# The loop face and the arginine edge of a dioxygenase-family protein

A phenylalanine held out on a loop is the most distinctive feature of this binding site: a broad, greasy ring among mostly polar neighbors. The loop belongs to a DOPA 4,5-dioxygenase family protein from Chitinimonas, and the sequence used here may be only one domain of it.

Target sequence: MSTTLKPAPVQVLTTIFHYHAHVYYDAATREQALLLRERVAQRFAVDMGCLFEQAVGPHPCAQYEIGFEQALFGSLVPWLMLNRLGLPVLVHPNTDAELADHVDHTLWLGGPLALRTDNLAVSLQAQGQSAPRPVVINTAPSQEN

The binder was a helical miniprotein of 73 residues.

Starting binder sequence: SEEFRRILSIPDPDELEREALNAARRGQEELLEAIERELKRRFREAKRRGDREEAERLDAQVAQTRYALHSRR

Backbone model:
């Protein structure tokens, strides 16, 4: 974070590798989360993640991850605004700045939730970690969005 | 490897989970997979002997390890 006396320089969009959307739920909303997951998979070519029923990594409760490329941002994100079934959704880019992606670069639909950020990297490269996992599309959409 | 055997023999599941985090940071996918399998084995043993509190602890540690593996693939 730069000081308040000197604004940070503009970052270019090509620093973004791709995006995640995380759909959060609990026992009371699990059925809605599963329905939403199915509806997204039927309509969008995404990397649909498995369910994590317990808090893992930065996520404070049950969730699944939807990985997607920039080209879908303008369709999937508005679709989620209309169709998330009231579930909180975190949308963030994946850049080298893993911590900032979960703190500063977030878009919340129905949040925010308090993320667990202690183990997120300030810079993946500086800490000798791999670049973010690539999007590997695993859905075959058959319905129009 | 001898390091794999040492790590997989760690009795404290909290310490074993910490080694999984280290393995993920270093890109050691085979070690991370081995740790996941070992935590699952301990989970099944705890379940079998009716140790509900330990089984819940281990189940959470398996989930953390699966998440770490997923995030690095």
């Amino acid at each position: 974070m730069s000081t308040t006396l000197k604004p940070a320089p503009v970052q270019v969009l090509t620093t973004i590798f791709h995006y995640h959307a995380h759909v959060y739920y609990d026992a009371a909303t699990r059925e809605q989360a599963l329905l939403l997951r199915e509806r997204v998979a039927q309509r969008f070519a995404v990397d649909m993640g498995c369910l994590f029923e317990q808090a893992v990594g930065p996520h404070p409760c049950a969730q699944y991850e939807i990985g997607f490329e920039q080209a879908l941002f303008g369709s999937l994100v508005p679709w989620l605004m209309l169709n998330r079934l009231g579930l909180p959704v975190l949308v963030h880019p994946n850049t080298d700045a893993e911590l900032a992606d979960h703190v500063d670069h977030t878009l919340w639909l129905g949040g925010p939730l308090a993320l667990r950020t202690d183990n997120l990297a300030v810079s993946l490269q500086a800490q000798g970690q791999s670049a973010p996992r690539p999007v590997v599309i695993n859905t075959a959409p058959s319905q129009e969005n | 490897s001898e390091e794999f055997r040492r790590i997989l023999s760690i009795p404290d599941p909290d310490e074993l989970e910490r080694e999984a985090l280290n393995a993920a940071r270093r890109g050691q996918e085979e070690l991370l997979e081995a740790i996941e399998r070992e935590l699952k084995r301990r989970f099944r043993e705890a379940k079998r002997r009716g140790d509900r509190e330990e089984a819940e602890r281990l189940d959470a540690q398996v989930a953390q390890t699966r998440y770490a593996l997923h995030s690095r693939r």

The phenylalanine is the target's Phe52. In the starting design, Tyr67 and Arg66 on the binder's helix 4 both lay against it, and Tyr67 also covered the target's Val56, Gly57 and Pro58 and hydrogen-bonded to His59. Further along, His70 reached the target's Glu65 and Arg133, while Arg25 on helix 2 met Asn119 and Gln129. Structures and binding outcomes alike were computed from modelled complexes of the two proteins; nothing was measured.

## The loop around Phe52

The first round paired two swaps on helix 4: methionine in place of Ala60 and methionine in place of Tyr67. Ala60 only grazed the target's Gln54, whereas Tyr67 held the broad contact just described. Binder with both methionines was predicted to be a much weaker hit than the baseline, which stayed unchanged. The model settled on no trustworthy placement, so no new contacts could be read. Methionine is greasy but has neither an aromatic ring nor a hydroxyl, which may have mattered at position 67, though the pair cannot be separated.

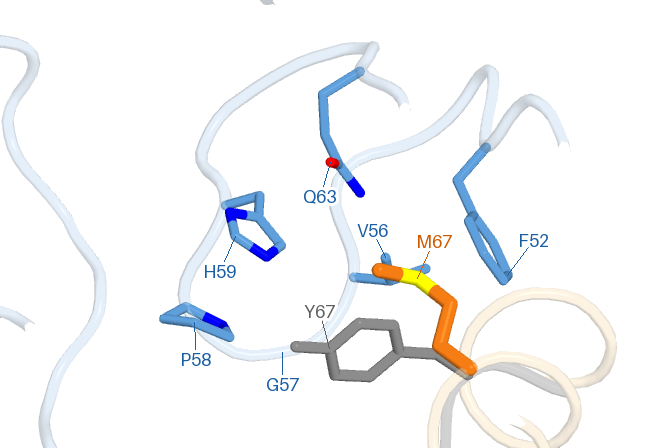
Methionine in place of the binder's Tyr67, laid onto the earlier pose near the target's Phe52, Val56, Gly57, Pro58, His59 and Gln63; old side chain gray, new one orange, target residues blue. Each close-up shows one of several predicted models, with close polar atoms joined by dashes; the text counts only contacts that most of the models share.

The next round tried aspartate in place of Arg66, whose side chain lay along the target's Phe52. It seemed, on the model's prediction, that this swap was unfavorable to binding when placed in the baseline, and it was dropped. Asp66 still touched Phe52. A likely reason is that a short, charged side chain offers an aromatic ring much less nonpolar surface than the long arm of arginine.

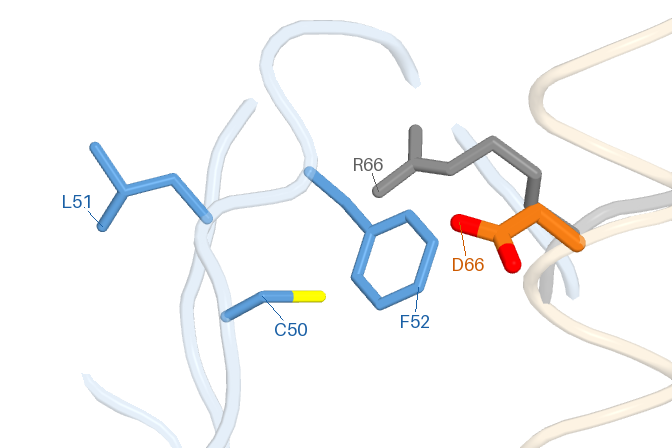
Aspartate in place of the binder's Arg66, beside the target's Cys50, Leu51 and Phe52.

Position 66 was then revisited with lysine in place of Arg66, together with alanine in place of Asn22, a helix 2 residue with no steady contact to the target. The double variant was thought to leave the binder about as able to bind the target, and the baseline was kept. Lys66 still lay against Phe52. Elsewhere, the binder's His70 now packed on the target's Arg133, while Arg25 lost its hydrogen bond to Asn119. Lysine probably served because it too has a long, partly greasy chain.

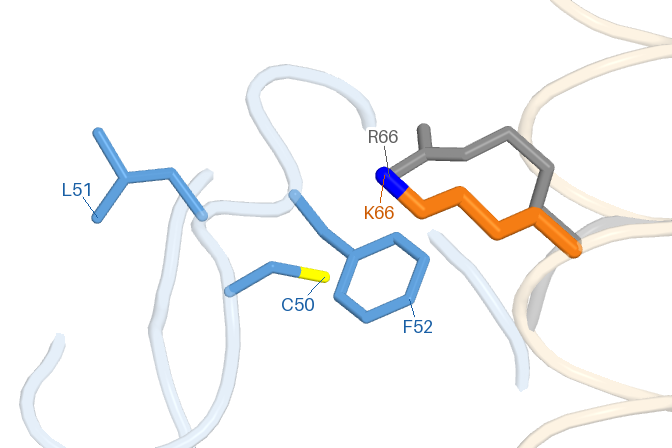
Lysine in place of the binder's Arg66, beside the target's Cys50, Leu51 and Phe52.

Ala60 returned alone, with glycine in its place. The alanine had made only a marginal contact with the target's Gln54. In the glycine variant, the bond with the target was predicted to be about as strong as in the baseline, which again stood. Gly60 kept the same faint contact, and the binder's Arg66 gained a hydrogen bond to the backbone of the target's Leu51. With so little touching the target here, losing a methyl group probably cost little.

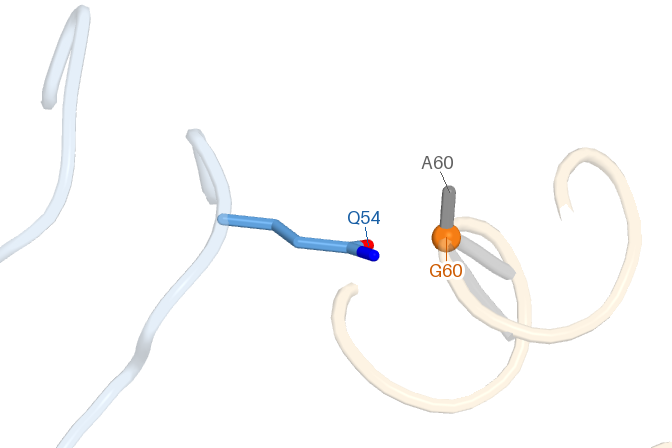
Glycine in place of the binder's Ala60, near the target's Gln54.

## Gly57, Arg116 and the middle of helix 4

This round joined two sites: threonine in place of Arg25 and asparagine in place of Gln64. Arg25 hydrogen-bonded to the target's Asn119 and packed on Gln129; the side chain of Gln64 hydrogen-bonded to the backbone of Gly57. Binder with both swaps was expected to be a far weaker hit than the baseline, and neither was carried forward. No reliable pose emerged. Both replacements are shorter than the originals and may have fallen short of their partners, but the blame cannot be divided.

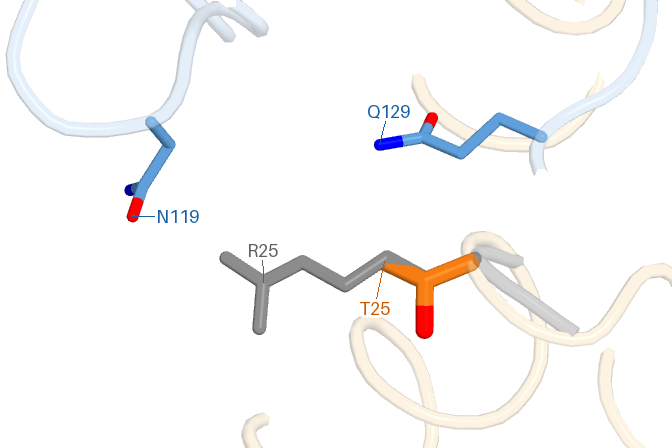
Threonine in place of the binder's Arg25, laid onto the earlier pose near the target's Asn119 and Gln129.

Position 64 was next changed by itself, to glutamate in place of Gln64, with the same hydrogen bond to Gly57 at stake. It seemed from the prediction that this swap was favorable to binding, and Glu64 entered the baseline. The new side chain kept the hydrogen bond to the Gly57 backbone, packed on the target's Val56 and formed a salt bridge with Arg116. The likely gain was charge: glutamate is about as long as glutamine but carries the negative charge that an arginine attracts.

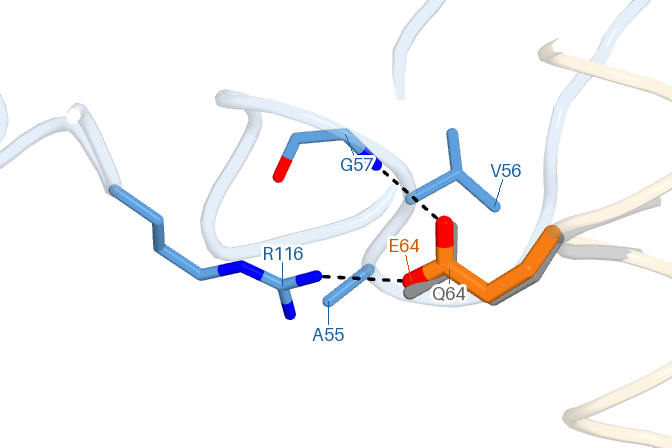
Glutamate in place of the binder's Gln64, beside the target's Ala55, Val56, Gly57 and Arg116.

One turn away on helix 4, serine was placed at Ala63, which had only brushed the target's Phe52, Gln54 and Val56. The serine variant was thought to leave the binder much less able to bind the target, and alanine was retained. Yet Ser63 gained a hydrogen bond to Gln54, and the backbone of the binder's Ser71 gained one to Arg133. The contacts do not explain the large predicted loss.

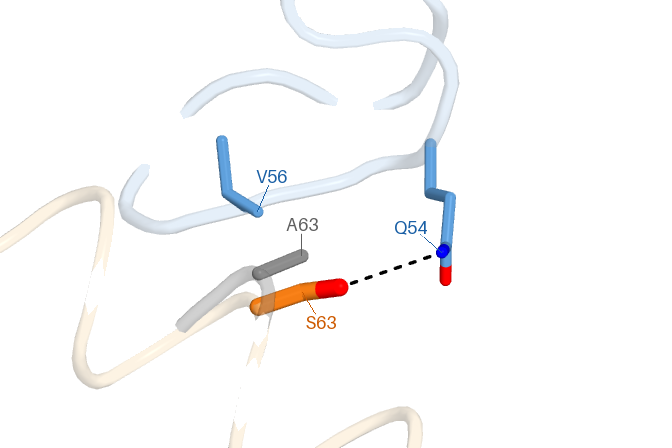
Serine in place of the binder's Ala63, near the target's Gln54 and Val56.

Two acids were then altered in length: glutamate in place of Asp59, and aspartate in place of the newly adopted Glu64. Asp59 hydrogen-bonded to the target's Gln54, while Glu64 held Val56, Gly57 and Arg116. In this double variant, the bond with the target was predicted to be far weaker than in the baseline, so both original acids stayed. Glu59 was left with a faint contact to Gln54. Asp64 preserved the salt bridge with Arg116 but lost the other two contacts, perhaps because it is one carbon shorter. Either swap could have contributed.

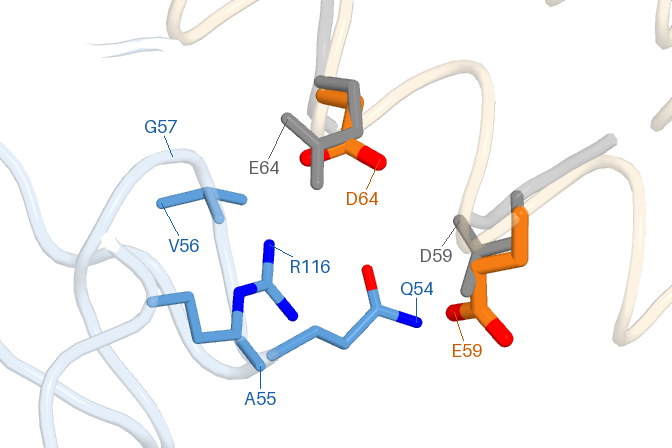
Glutamate in place of the binder's Asp59 and aspartate in place of its Glu64, near the target's Gln54, Ala55, Val56, Gly57 and Arg116.

## The C-terminal tail and Arg133

Asp59 was changed again, to serine, alongside glutamate in place of Arg72 in the tail. Asp59 still bonded to the target's Gln54; Arg72 only skimmed Gln129 and Ser130. Binder with this pair was predicted to be a weaker hit than the baseline, and it was set aside. Ser59 kept the hydrogen bond to Gln54, and Glu72 moved to a slight contact with the target's Arg133. Opposite charges should attract there, so the contacts give no clear reason for the loss.

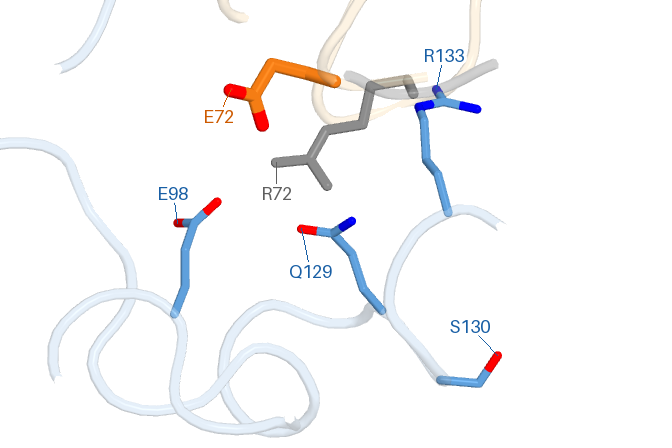
Glutamate in place of the binder's Arg72, near the target's Glu98, Gln129, Ser130 and Arg133.

The tail was tried once more with asparagine in place of Arg72, accompanied by arginine in place of Glu29 on helix 3. Glu29 had no steady target contact, and Arg72 had only its loose touch on Gln129 and Ser130. It seemed, as modelled, that the two swaps together were favorable to binding, and both joined the baseline. The binder shifted on the target. Asn72 now packed on His18 and Arg133 and hydrogen-bonded to His20, Asp47 and the backbone of Pro134, a polar setting that probably suits a small, uncharged amide. Arg29 packed on the target's Arg133 despite their like charges. The backbones of the binder's Arg25 and the target's Ser130 became hydrogen-bonded, the backbone of Leu69 bonded to Arg133, and Ala63 packed on Gln54. Credit belongs to the pair.

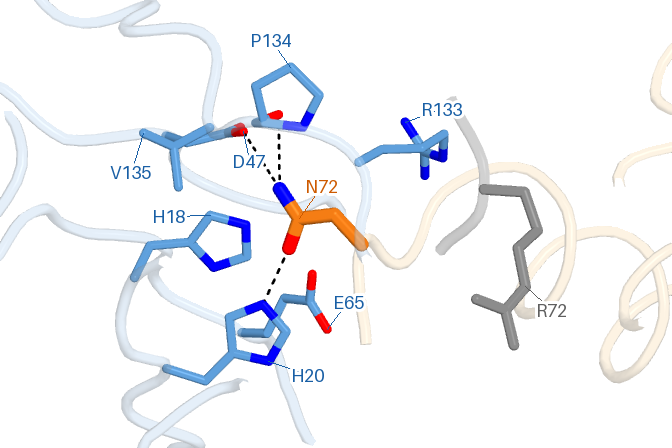
Asparagine in place of the binder's Arg72, with the old binder laid onto the new pose, near the target's His18, His20, Asp47, Glu65, Arg133, Pro134 and Val135.

## The Gly128–Gln129 edge, and Phe52 again

Arg25 and Glu64 were next changed together, to phenylalanine and threonine. Arg25 packed on the target's Gln129 and shared its backbone hydrogen bond with Ser130; Glu64 still held Val56, Gly57 and Arg116. The double variant was thought to leave the binder far less able to bind the target, and the baseline was unchanged. Again no dependable pose was found. Threonine cannot supply the charge that paired with Arg116, a plausible part of the loss, but the effect of Phe25 remains unresolved.

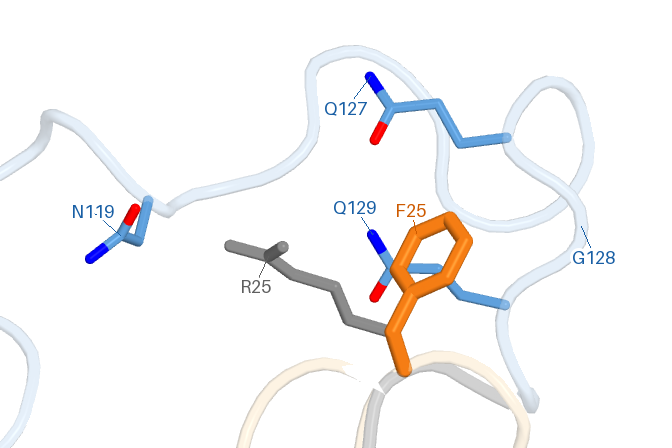
Phenylalanine in place of the binder's Arg25, laid onto the earlier pose near the target's Asn119, Gln127, Gly128 and Gln129.

The neighboring helix 2 residue followed, with phenylalanine in place of Arg26 and, in the tail, threonine in place of Ser71. Arg26 had no steady target contact; Ser71 hydrogen-bonded to the target's Glu65 through its side chain and to Arg133 through its backbone. In this double variant, the bond with the target was predicted to be stronger than in the baseline, and both swaps were adopted. Thr71 repeated the serine's contacts, while Phe26 packed on Gly128 and Gln129. The binder's Asn72 exchanged its bond to Asp47 for one to the Arg133 backbone. The added nonpolar contact of Phe26 may have helped, but neither swap was tested alone.

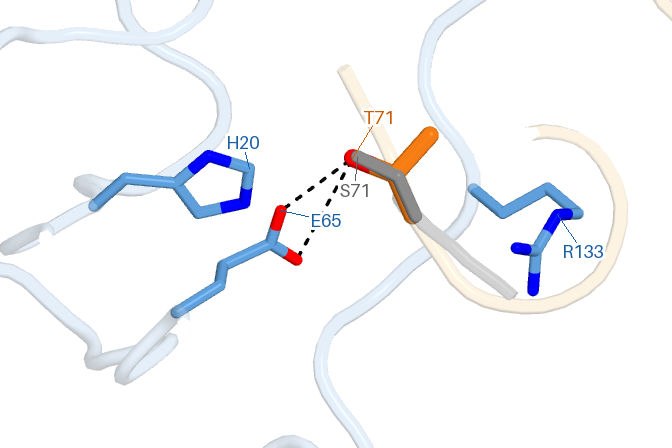
Threonine in place of the binder's Ser71, beside the target's His20, Glu65 and Arg133.

Attention returned to Arg66, now packed on the target's Phe52 and hydrogen-bonded to the Leu51 backbone, with leucine in its place. Binder with Leu66 was predicted to be a hit comparable to the baseline, and arginine was kept. The leucine stayed against Phe52 but lost the hydrogen bond. Its greasy side chain probably made up for that against the aromatic ring.

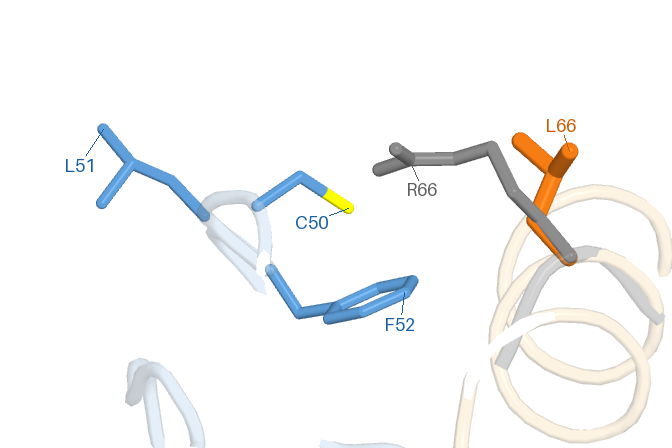
Leucine in place of the binder's Arg66, beside the target's Cys50, Leu51 and Phe52.

The newly installed Phe26, resting on the target's Gly128 and Gln129, was then exchanged for tyrosine. It seemed from the modelled complex that this swap was inconsequential for binding, and phenylalanine remained. Tyr26 packed on the same two residues. The aromatic ring appears to be the shared, useful feature, since the added hydroxyl brought no new contact.

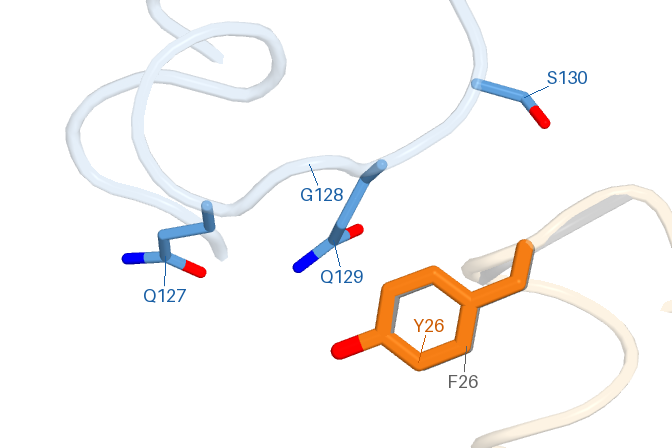
Tyrosine in place of the binder's Phe26, near the target's Gln127, Gly128, Gln129 and Ser130.

## Glu98 and the two sides of Arg133

At the end of the tail, leucine was tried in place of Arg73. That arginine formed a salt bridge with the target's Glu98, packed on Leu124 and Pro132, and hydrogen-bonded to Gln129 and the Ser130 backbone. The leucine variant was thought to leave the binder far less able to bind the target, and Arg73 was kept. Leu73 made only a slight contact with Arg133. Contacts made by the binder's Arg25, Arg29 and Arg66 were also lost. Leucine has no charge for Glu98 and cannot hydrogen-bond through its side chain, which probably accounts for much of the loss.

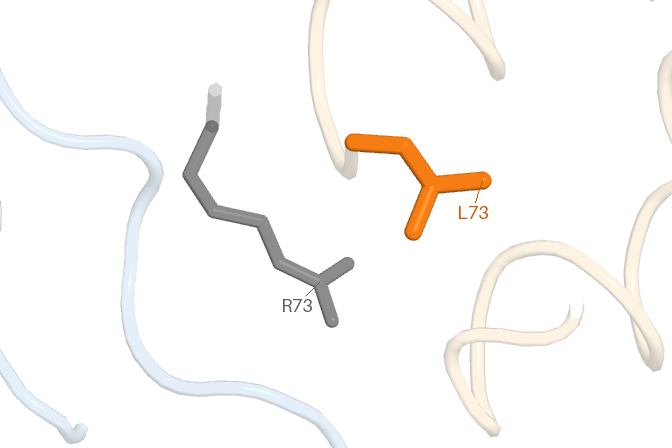
Leucine in place of the binder's Arg73, with the old binder laid onto the new pose; no target residue lies close enough to be drawn.

On helix 3, aspartate was placed at Arg29, which packed on the target's Arg133 in spite of the matching charges. In the aspartate variant, the bond with the target was predicted to be far weaker than in the baseline, and Arg29 stayed. Asp29 did form a salt bridge with Arg133. However, the binder's Arg25 lost its contacts with Gln129 and Ser130 and packed on Gln127 instead, a rearrangement that may have cost more than the new charge pair returned.

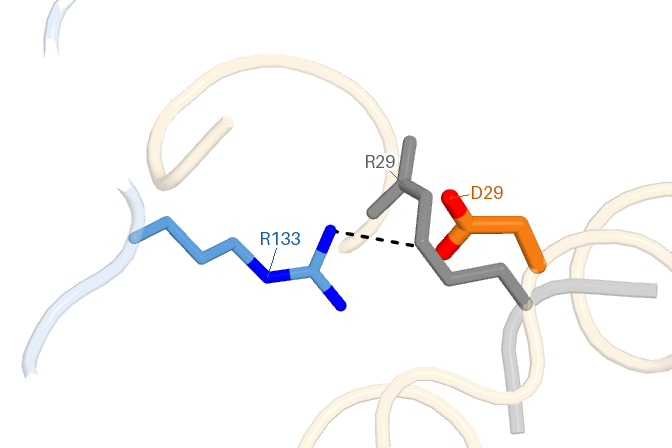
Aspartate in place of the binder's Arg29, beside the target's Arg133.

## The assembled interface

The overall best design was therefore the baseline carrying Glu64, Arg29, Asn72, Phe26 and Thr71. It was predicted to bind far better than the starting design, with a confidently modelled interface.

Final binder sequence: SEEFRRILSIPDPDELEREALNAARFGQRELLEAIERELKRRFREAKRRGDREEAERLDAQVAETRYALHTNR

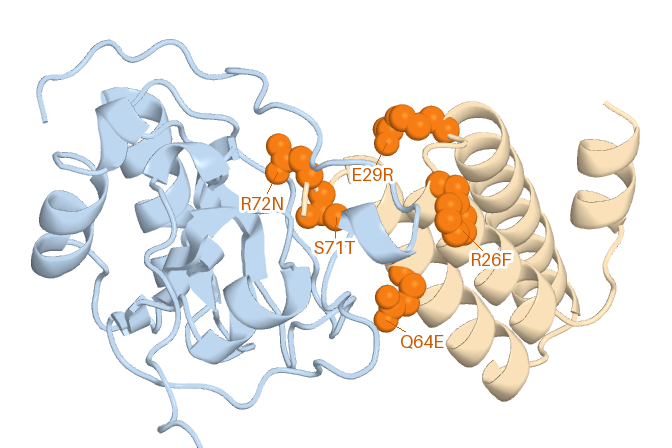
The whole final complex, with the target pale blue, the binder pale orange and the side chains that differ from the start shown as orange spheres.

## What this target wants from a binder

The predictions favor a binder that covers the target's Phe52 loop with helix 4 and grips the Arg133 side with its tail. Position 67 carries the widest loop contact and is best left as tyrosine, although its only replacement was tested in a pair. Position 66 needs reach or greasy surface more than charge: arginine, lysine and leucine fared alike, and aspartate did worse. Position 64 favors glutamate, long enough to reach Gly57 and charged to meet Arg116; its shorter replacements all fared badly, though always with a partner swap. Alanine is the safer choice at 63, for reasons the contacts leave open.

In the tail, Arg73 is the clearest anchor, needing both its positive charge and its hydrogen bonds. Asparagine at 72 looks well suited to its polar surroundings, and threonine at 71 is compatible with good predicted binding, but neither was isolated. On helix 2, an aromatic at 26 suits Gly128 and Gln129, while Arg25 is best left alone, with some doubt because both of its swaps came in pairs. Arg29 teaches caution: aspartate gained a salt bridge there and still lost heavily. A new charge pair or hydrogen bond is worth little, by these predictions, if the rest of the interface does not hold.